Student: The target is a DUF3617 family protein from Oxalobacteraceae: MQKILGLLLGATALLSLAYAKDNIGWTWEYKPFKGAYLIYSGELGEQEAPTQNDRKLAIEVTGKLARDMFDSMSPDFKPTCSNEKGDRDRRKGNLYCTYHIGEEYRCFIGLNLRTGKSIGAASC

The starting minibinder is: DAYVEVNGRRVRVDDDGRFRFDNRQVVERLRLRRVRGRTQALVRIVRYDDDGREDEVVTILVPDVRVRDGVVRFNVYVDDDVYEFDIPLSVLQ

Backbone model:
Amino acid sequence: MQKILGLLLGATALLSLAYAKDNIGWTWEYKPFKGAYLIYSGELGEQEAPTQNDRKLAIEVTGKLARDMFDSMSPDFKPTCSNEKGDRDRRKGNLYCTYHIGEEYRCFIGLNLRTGKSIGAASC
Amino acid sequence: DAYVEVNGRRVRVDDDGRFRFDNRQVVERLRLRRVRGRTQALVRIVRYDDDGREDEVVTILVPDVRVRDGVVRFNVYVDDDVYEFDIPLSVLQ
């Protein structure tokens, strides 16, 4: 009984420490991020200047935010768009993220600004 | 020669610069562009119904493709189909 109870308490403590590490440094405050954006009309690949009736947002996110998004969007989607060894893709609905081995994470967020709905901003 | 492979079937580019799989599916446009040091692939696929009318247009922006030995390779997904592109840069000029 002592050995079993000690093992259960030890396992619980290890799991608790793992969750605490995941949340170390978390705050409710907004963080700046690195990225670029485009406001456009038309379709992906055929983007034009926005109009009154067709106004869409595409955001490319890089850096820590892209990594955090990628890590939150498991599992990997296969096969990848690039077919490069070590590259990884993830998708959730219209969200698309990629990791290029030895380089960086990139995530793409799209919104239709006339409807407020999620749309694709990049994908394959 | 440039080609696209869909589910194991190769299709070569025609005289109009399109890849026609049958009466129903055409890669109508394939372009590359350089943006902030990366190469993007812009793909337009048109699907037709039994009457030859456009049924669906799929536009795709692949944000980062690699060029190796003068060839660009990438995949595009439409529903359950995987389009595998293997395109010499000379064809895209």

Tutor: Every structure and binding outcome here is predicted rather than measured.

Student: Round one makes R31P, L42G, R66Y and R68L in the binder. What do the original residues touch, and what happens?

Tutor: R31 grazes target G45, L42 rests on it, R66 engages target E84, H100 and E103, and R68 pairs with target E84. The modelled interface deteriorates sharply, leaving no reliable placement. Proline and glycine may destabilize their strands, and both salt bridges lose their arginine, but these effects cannot be separated.

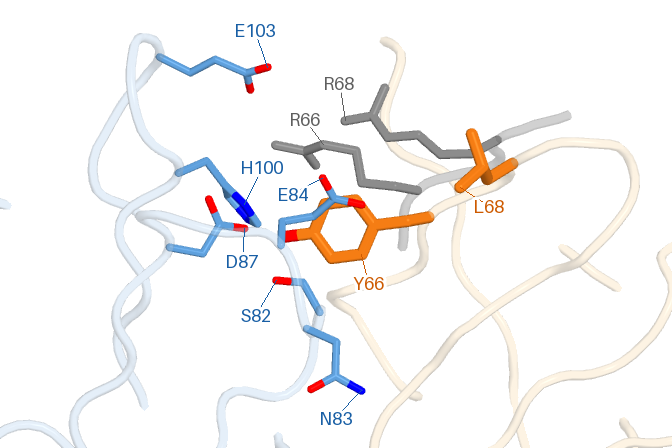
R66Y and R68L, overlaid on the earlier pose near target E84, H100 and E103, with old side chains gray, new ones orange and target residues blue. Only one of the repeated predictions is pictured each time, with dashes for its possible hydrogen bonds; a bond that most other predictions lack is treated as absent in the text.

Student: Back on the starting design, what about T59S, where threonine lies against target E43?

Tutor: The modelled interaction gets much stronger, making this the current lead. Serine keeps that contact and hydrogen-bonds to target E43 and the backbone of L44 and G45. Dropping the methyl group probably lets the hydroxyl settle closer to this loop.

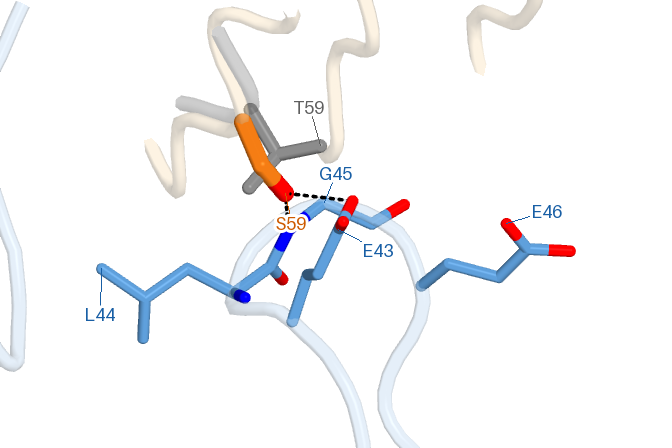
T59S beside target E43, L44 and G45.

Student: Binder R36 touches target A36 and forms a salt bridge with E60. What does R36M do?

Tutor: It is predicted to impair binding, so arginine stays. Methionine lies against target G35 and A36 but cannot pair with E60, and that lost attraction is the likely cost.

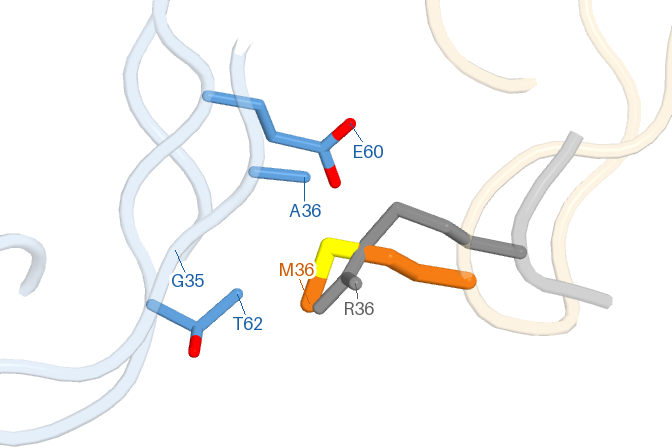
R36M near target G35, A36 and E60.

Student: The next round combines R33N, S59V, P63K and N75L. What is being replaced?

Tutor: R33 hydrogen-bonds to target Q47, S59 holds the target's E43–G45 loop, P63 nestles against target Y96, F108 and A122, and N75 pairs backbones with target C81. The variant comes out far behind in the prediction, with no dependable binding arrangement. Plausibly, valine misses serine's hydroxyl and charged lysine suits the hydrophobic patch poorly, though neither is tested alone.

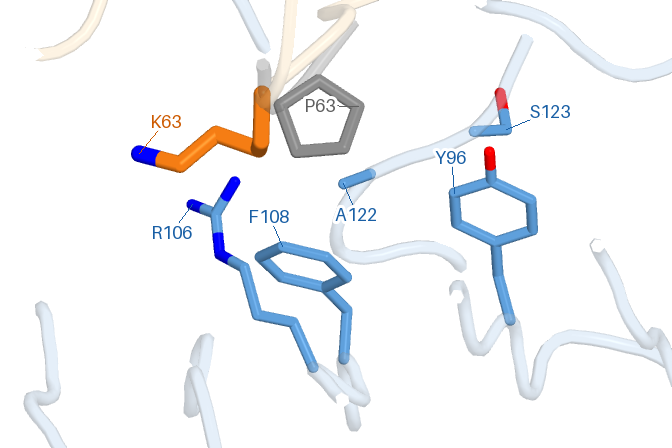
P63K beside target Y96, F108 and A122.

Student: And E5Y, at a binder position with no lasting target contact?

Tutor: Predicted binding is essentially unchanged, and the mutation is left out. Tyrosine finds no steady partner either, presumably because this first strand lies away from the interface.

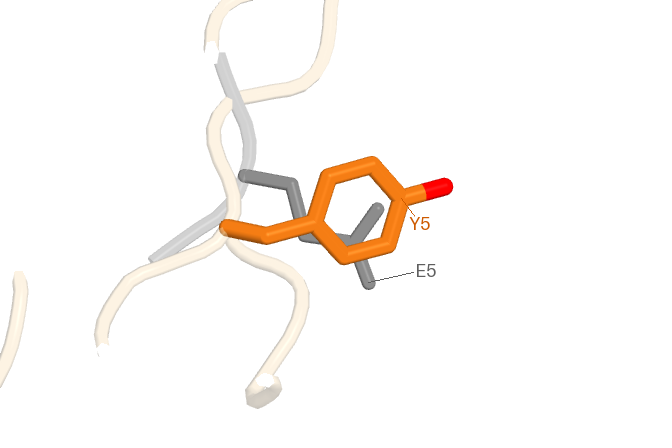
E5Y, with no target residue near enough to draw.

Student: What about L30V, R38Y, Y77F and V78I together?

Tutor: Binder L30 and V78 have no steady target partners. R38 pairs with target E104 but lies against the similarly positive R106, while binder Y77 touches target P79 and C124 and hydrogen-bonds to the T80 backbone. The modelled interface improves, and all four enter the current lead. Y38 hydrogen-bonds to target E104 and rests on R106, probably relieving repulsion. The new phenylalanine contacts the target's F77, P79, R91 and C124, while binder V30 and I78 stay unengaged. No single mutation can take the credit.

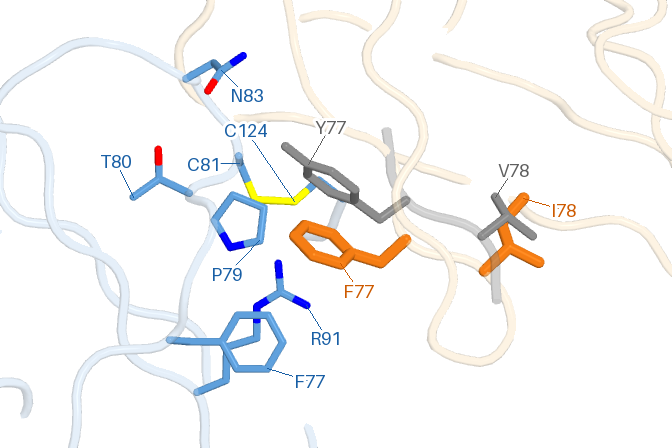
Y77F and V78I near target F77, P79, R91 and C124.

Student: How does the current lead respond to Y38R, I60D, L61E and F77R?

Tutor: Binder Y38 and F77 have the contacts just described, I60 skims target G45, S123 and C124, and L61 leans on target L44 while pairing backbones with S123. The modelled interaction gets weaker, so the set is dropped. D60 and E61 hydrogen-bond to target S123 and Q47, respectively, but packing against target L44 and P79 suffers. The arginines also approach target R106 and R91, so repulsion and lost hydrophobic contact may outweigh the gains.

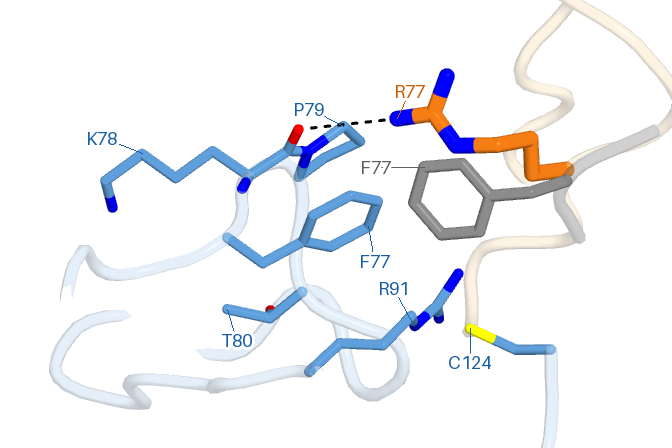
Binder F77R among target F77, K78, P79 and R91.

Student: Next come V35D and F77Y. Binder V35 has no regular partner, and the phenylalanine still sits by target F77, P79, R91 and C124.

Tutor: This pair comes out ahead in the prediction and becomes the current lead. Tyrosine gives up target R91 but keeps the other ring contacts and hydrogen-bonds to the backbone of target K78 and P79. Those bonds may explain the gain, although D35, still without a steady partner, could contribute indirectly.

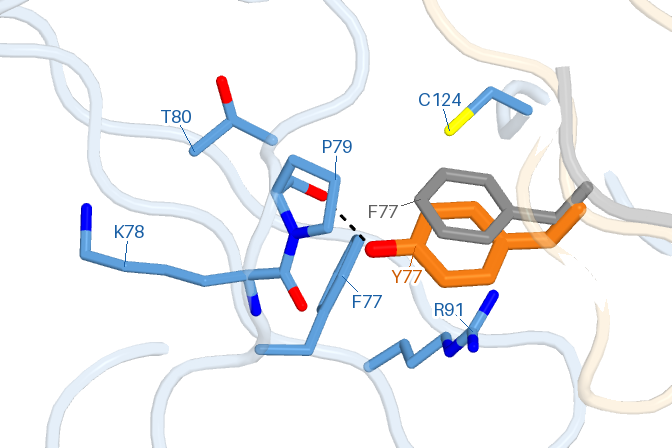
Binder F77Y beside target F77, K78, P79 and C124.

Student: What follows from R29D, R44N, L61W and R73L?

Tutor: R29 forms a salt bridge with target E46, R44 brushes target E43 and E46, L61 meets target L44 and S123, and R73 rests on target N83. The modelled interface deteriorates badly, and none is kept. D29 loses the bridge, N44 remains marginal, and L73 keeps its contact. W61 spreads onto target G45 and A122, while binder S59 loses part of its hold. The charge reversal and crowding by tryptophan are both plausible causes.

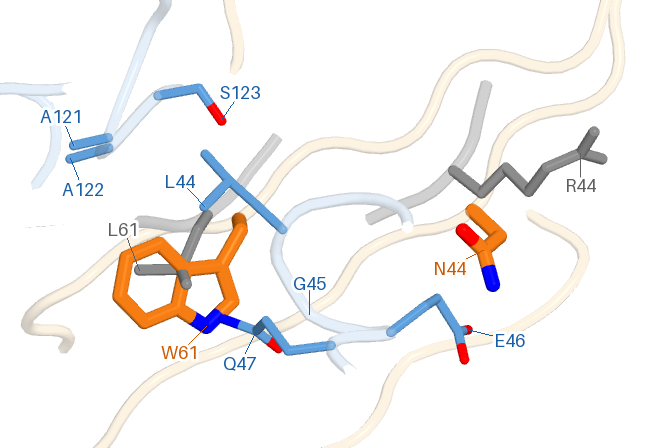
L61W and R44N near target L44, G45, E46 and A122.

Student: And L42A with R73T, whose original side chains contact target G45 and N83, respectively?

Tutor: They are predicted to impair binding severely and are discarded. Alanine still reaches target G45, but threonine loses N83, and binder L61 slips off target L44. The longer side chains may support the surrounding interface, though these contacts hardly explain so large a drop.

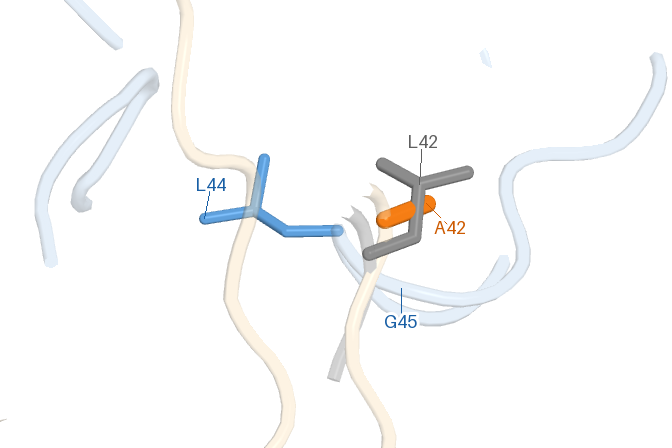
L42A next to target L44 and G45.

Student: Another round brings R36I, S59R, L61W and F74V. How does it fare?

Tutor: R36 pairs with target E60, S59 bonds to the backbone of target L44 and G45, L61 also touches L44, and F74 grazes target C81 and S82. The variant falls far behind the current lead in the prediction and cannot be placed with confidence. Two bulky replacements may overcrowd the same target loop, and isoleucine cannot maintain the salt bridge.

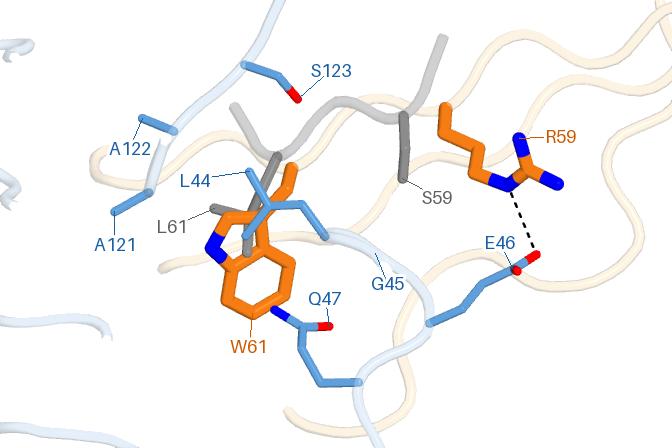
L61W and S59R near target L44, G45 and S123.

Student: What about I60S and N75F? Binder I60 now touches target C124, while N75 contacts target P79 and N83 and bonds to the T80 and C81 backbone.

Tutor: The modelled interaction weakens, so both are set aside. Serine makes only glancing contacts. Phenylalanine keeps the backbone pairing and lies against target C81 and N83, but loses P79 and T80. Binder R73 and E84 also let go of target N83, suggesting that a compact polar residue fits this loop better.

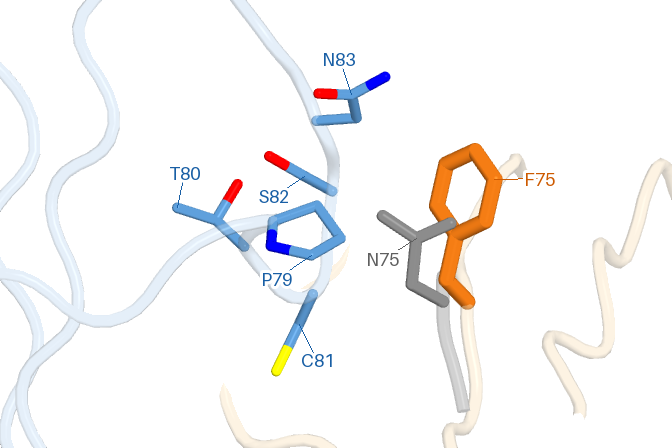
N75F along target P79, T80, C81 and N83.

Student: E5Y comes up again, with the binder's glutamate still lacking a stable target contact. What happens on this background?

Tutor: The prediction stays about level, and the current lead stands. Tyrosine again makes no lasting contact with the target.

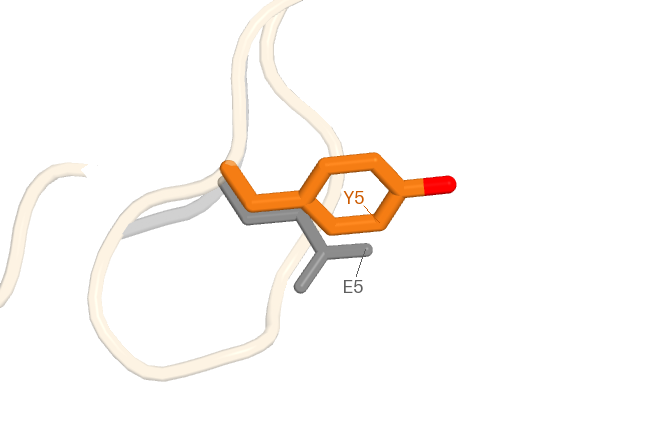
E5Y on the binder, with no target residue within drawing range.

Student: Then V62D and Y77S? Binder V62 lies against target C81 and C124, and Y77 against target F77, P79 and C124.

Tutor: Together they are predicted to impair binding, and neither is retained. D62 and S77 make only backbone hydrogen bonds, to target S123 and C124, respectively. Backbone pairing apparently cannot replace side chains that cover this nonpolar surface.

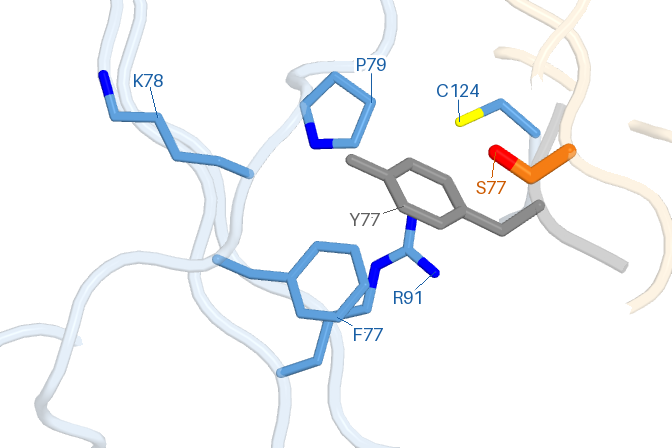
Binder Y77S near target F77, P79 and C124.

Student: How about R29K and Y38F, where binder R29 pairs with target E46 and Y38 rests on target R106?

Tutor: The modelled interface is about as good as before, so the current lead stays. Lysine preserves the salt bridge and phenylalanine the ring contact. A positive charge at 29 and an aromatic ring at 38 therefore seem sufficient.

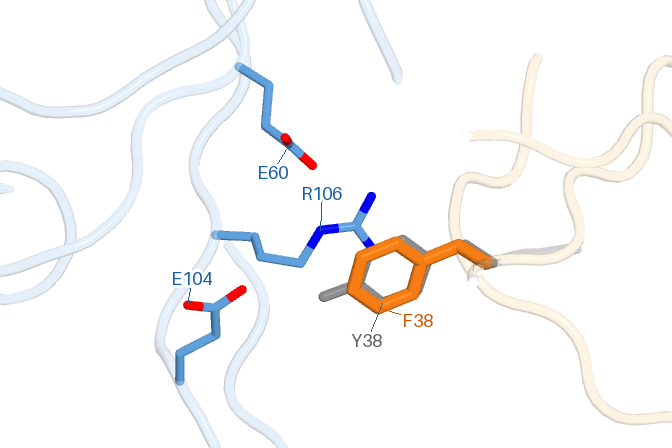
Y38F beside target E60, E104 and R106.

Student: And R66Y with V82I? Binder R66 now touches target E84 and forms a salt bridge with D87, while V82 meets target P79.

Tutor: The modelled interaction gets much weaker, and the pair is rejected. Isoleucine keeps target P79, and tyrosine contacts target S82, E84, D87 and H100, hydrogen-bonding to the latter two. However, the salt bridge disappears, and binder S59, R73 and N75 lose contacts. This acidic patch probably prefers a positive partner, although isoleucine may share the blame.

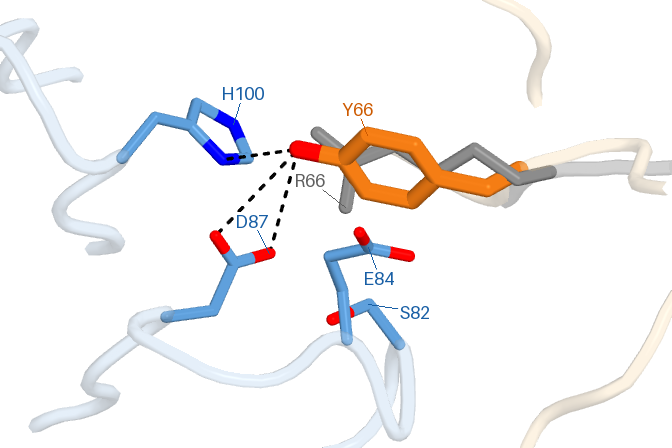
R66Y among target S82, E84, D87 and H100.

Student: Which design is best overall?

Tutor: The one carrying L30V, V35D, R38Y, T59S and V78I, with tyrosine restored at 77. It comes out far ahead of the start in the prediction, with a confidently modelled interface. Its sequence is: DAYVEVNGRRVRVDDDGRFRFDNRQVVERVRLRRDRGYTQALVRIVRYDDDGREDEVVSILVPDVRVRDGVVRFNVYIDDDVYEFDIPLSVLQ

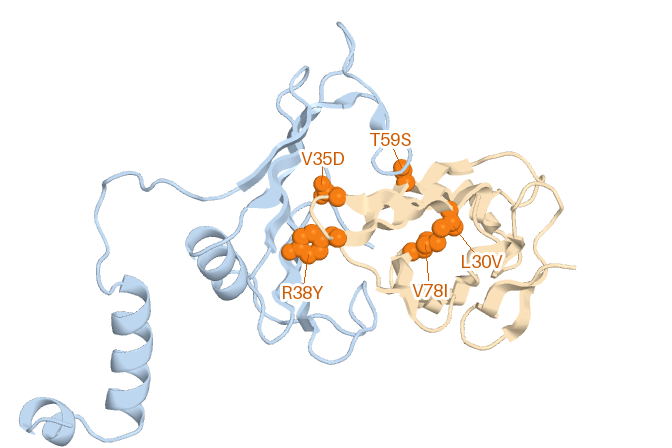
The final complex, with the target pale blue, the binder pale orange and side chains that differ from the start as orange spheres.

Student: So what does this target want from a binder?

Tutor: The predictions most clearly favor a small hydroxyl side chain, serine, at binder position 59, bonding to the backbone of target L44 and G45. They also prefer arginine over methionine at 36, opposite target E60.

The remaining preferences come from combined mutations and are less certain. Binder positions 61, 75 and 77 pair backbones with target S123, C81 and C124. Around them, the predictions favor nonpolar binder residues L42, I60, L61, V62 and P63, compact polar N75, and an aromatic ring at 77 against target F77 and P79. They favor positive side chains at 29, 66 and 68, facing target E46, D87 and E84, but a neutral ring at 38 beside target R106.

They discourage bulky replacements at binder positions 59 and 61, charges on the hydrophobic contacts, trimming the side chains that provide packing, and removing the salt bridges to those acidic target residues.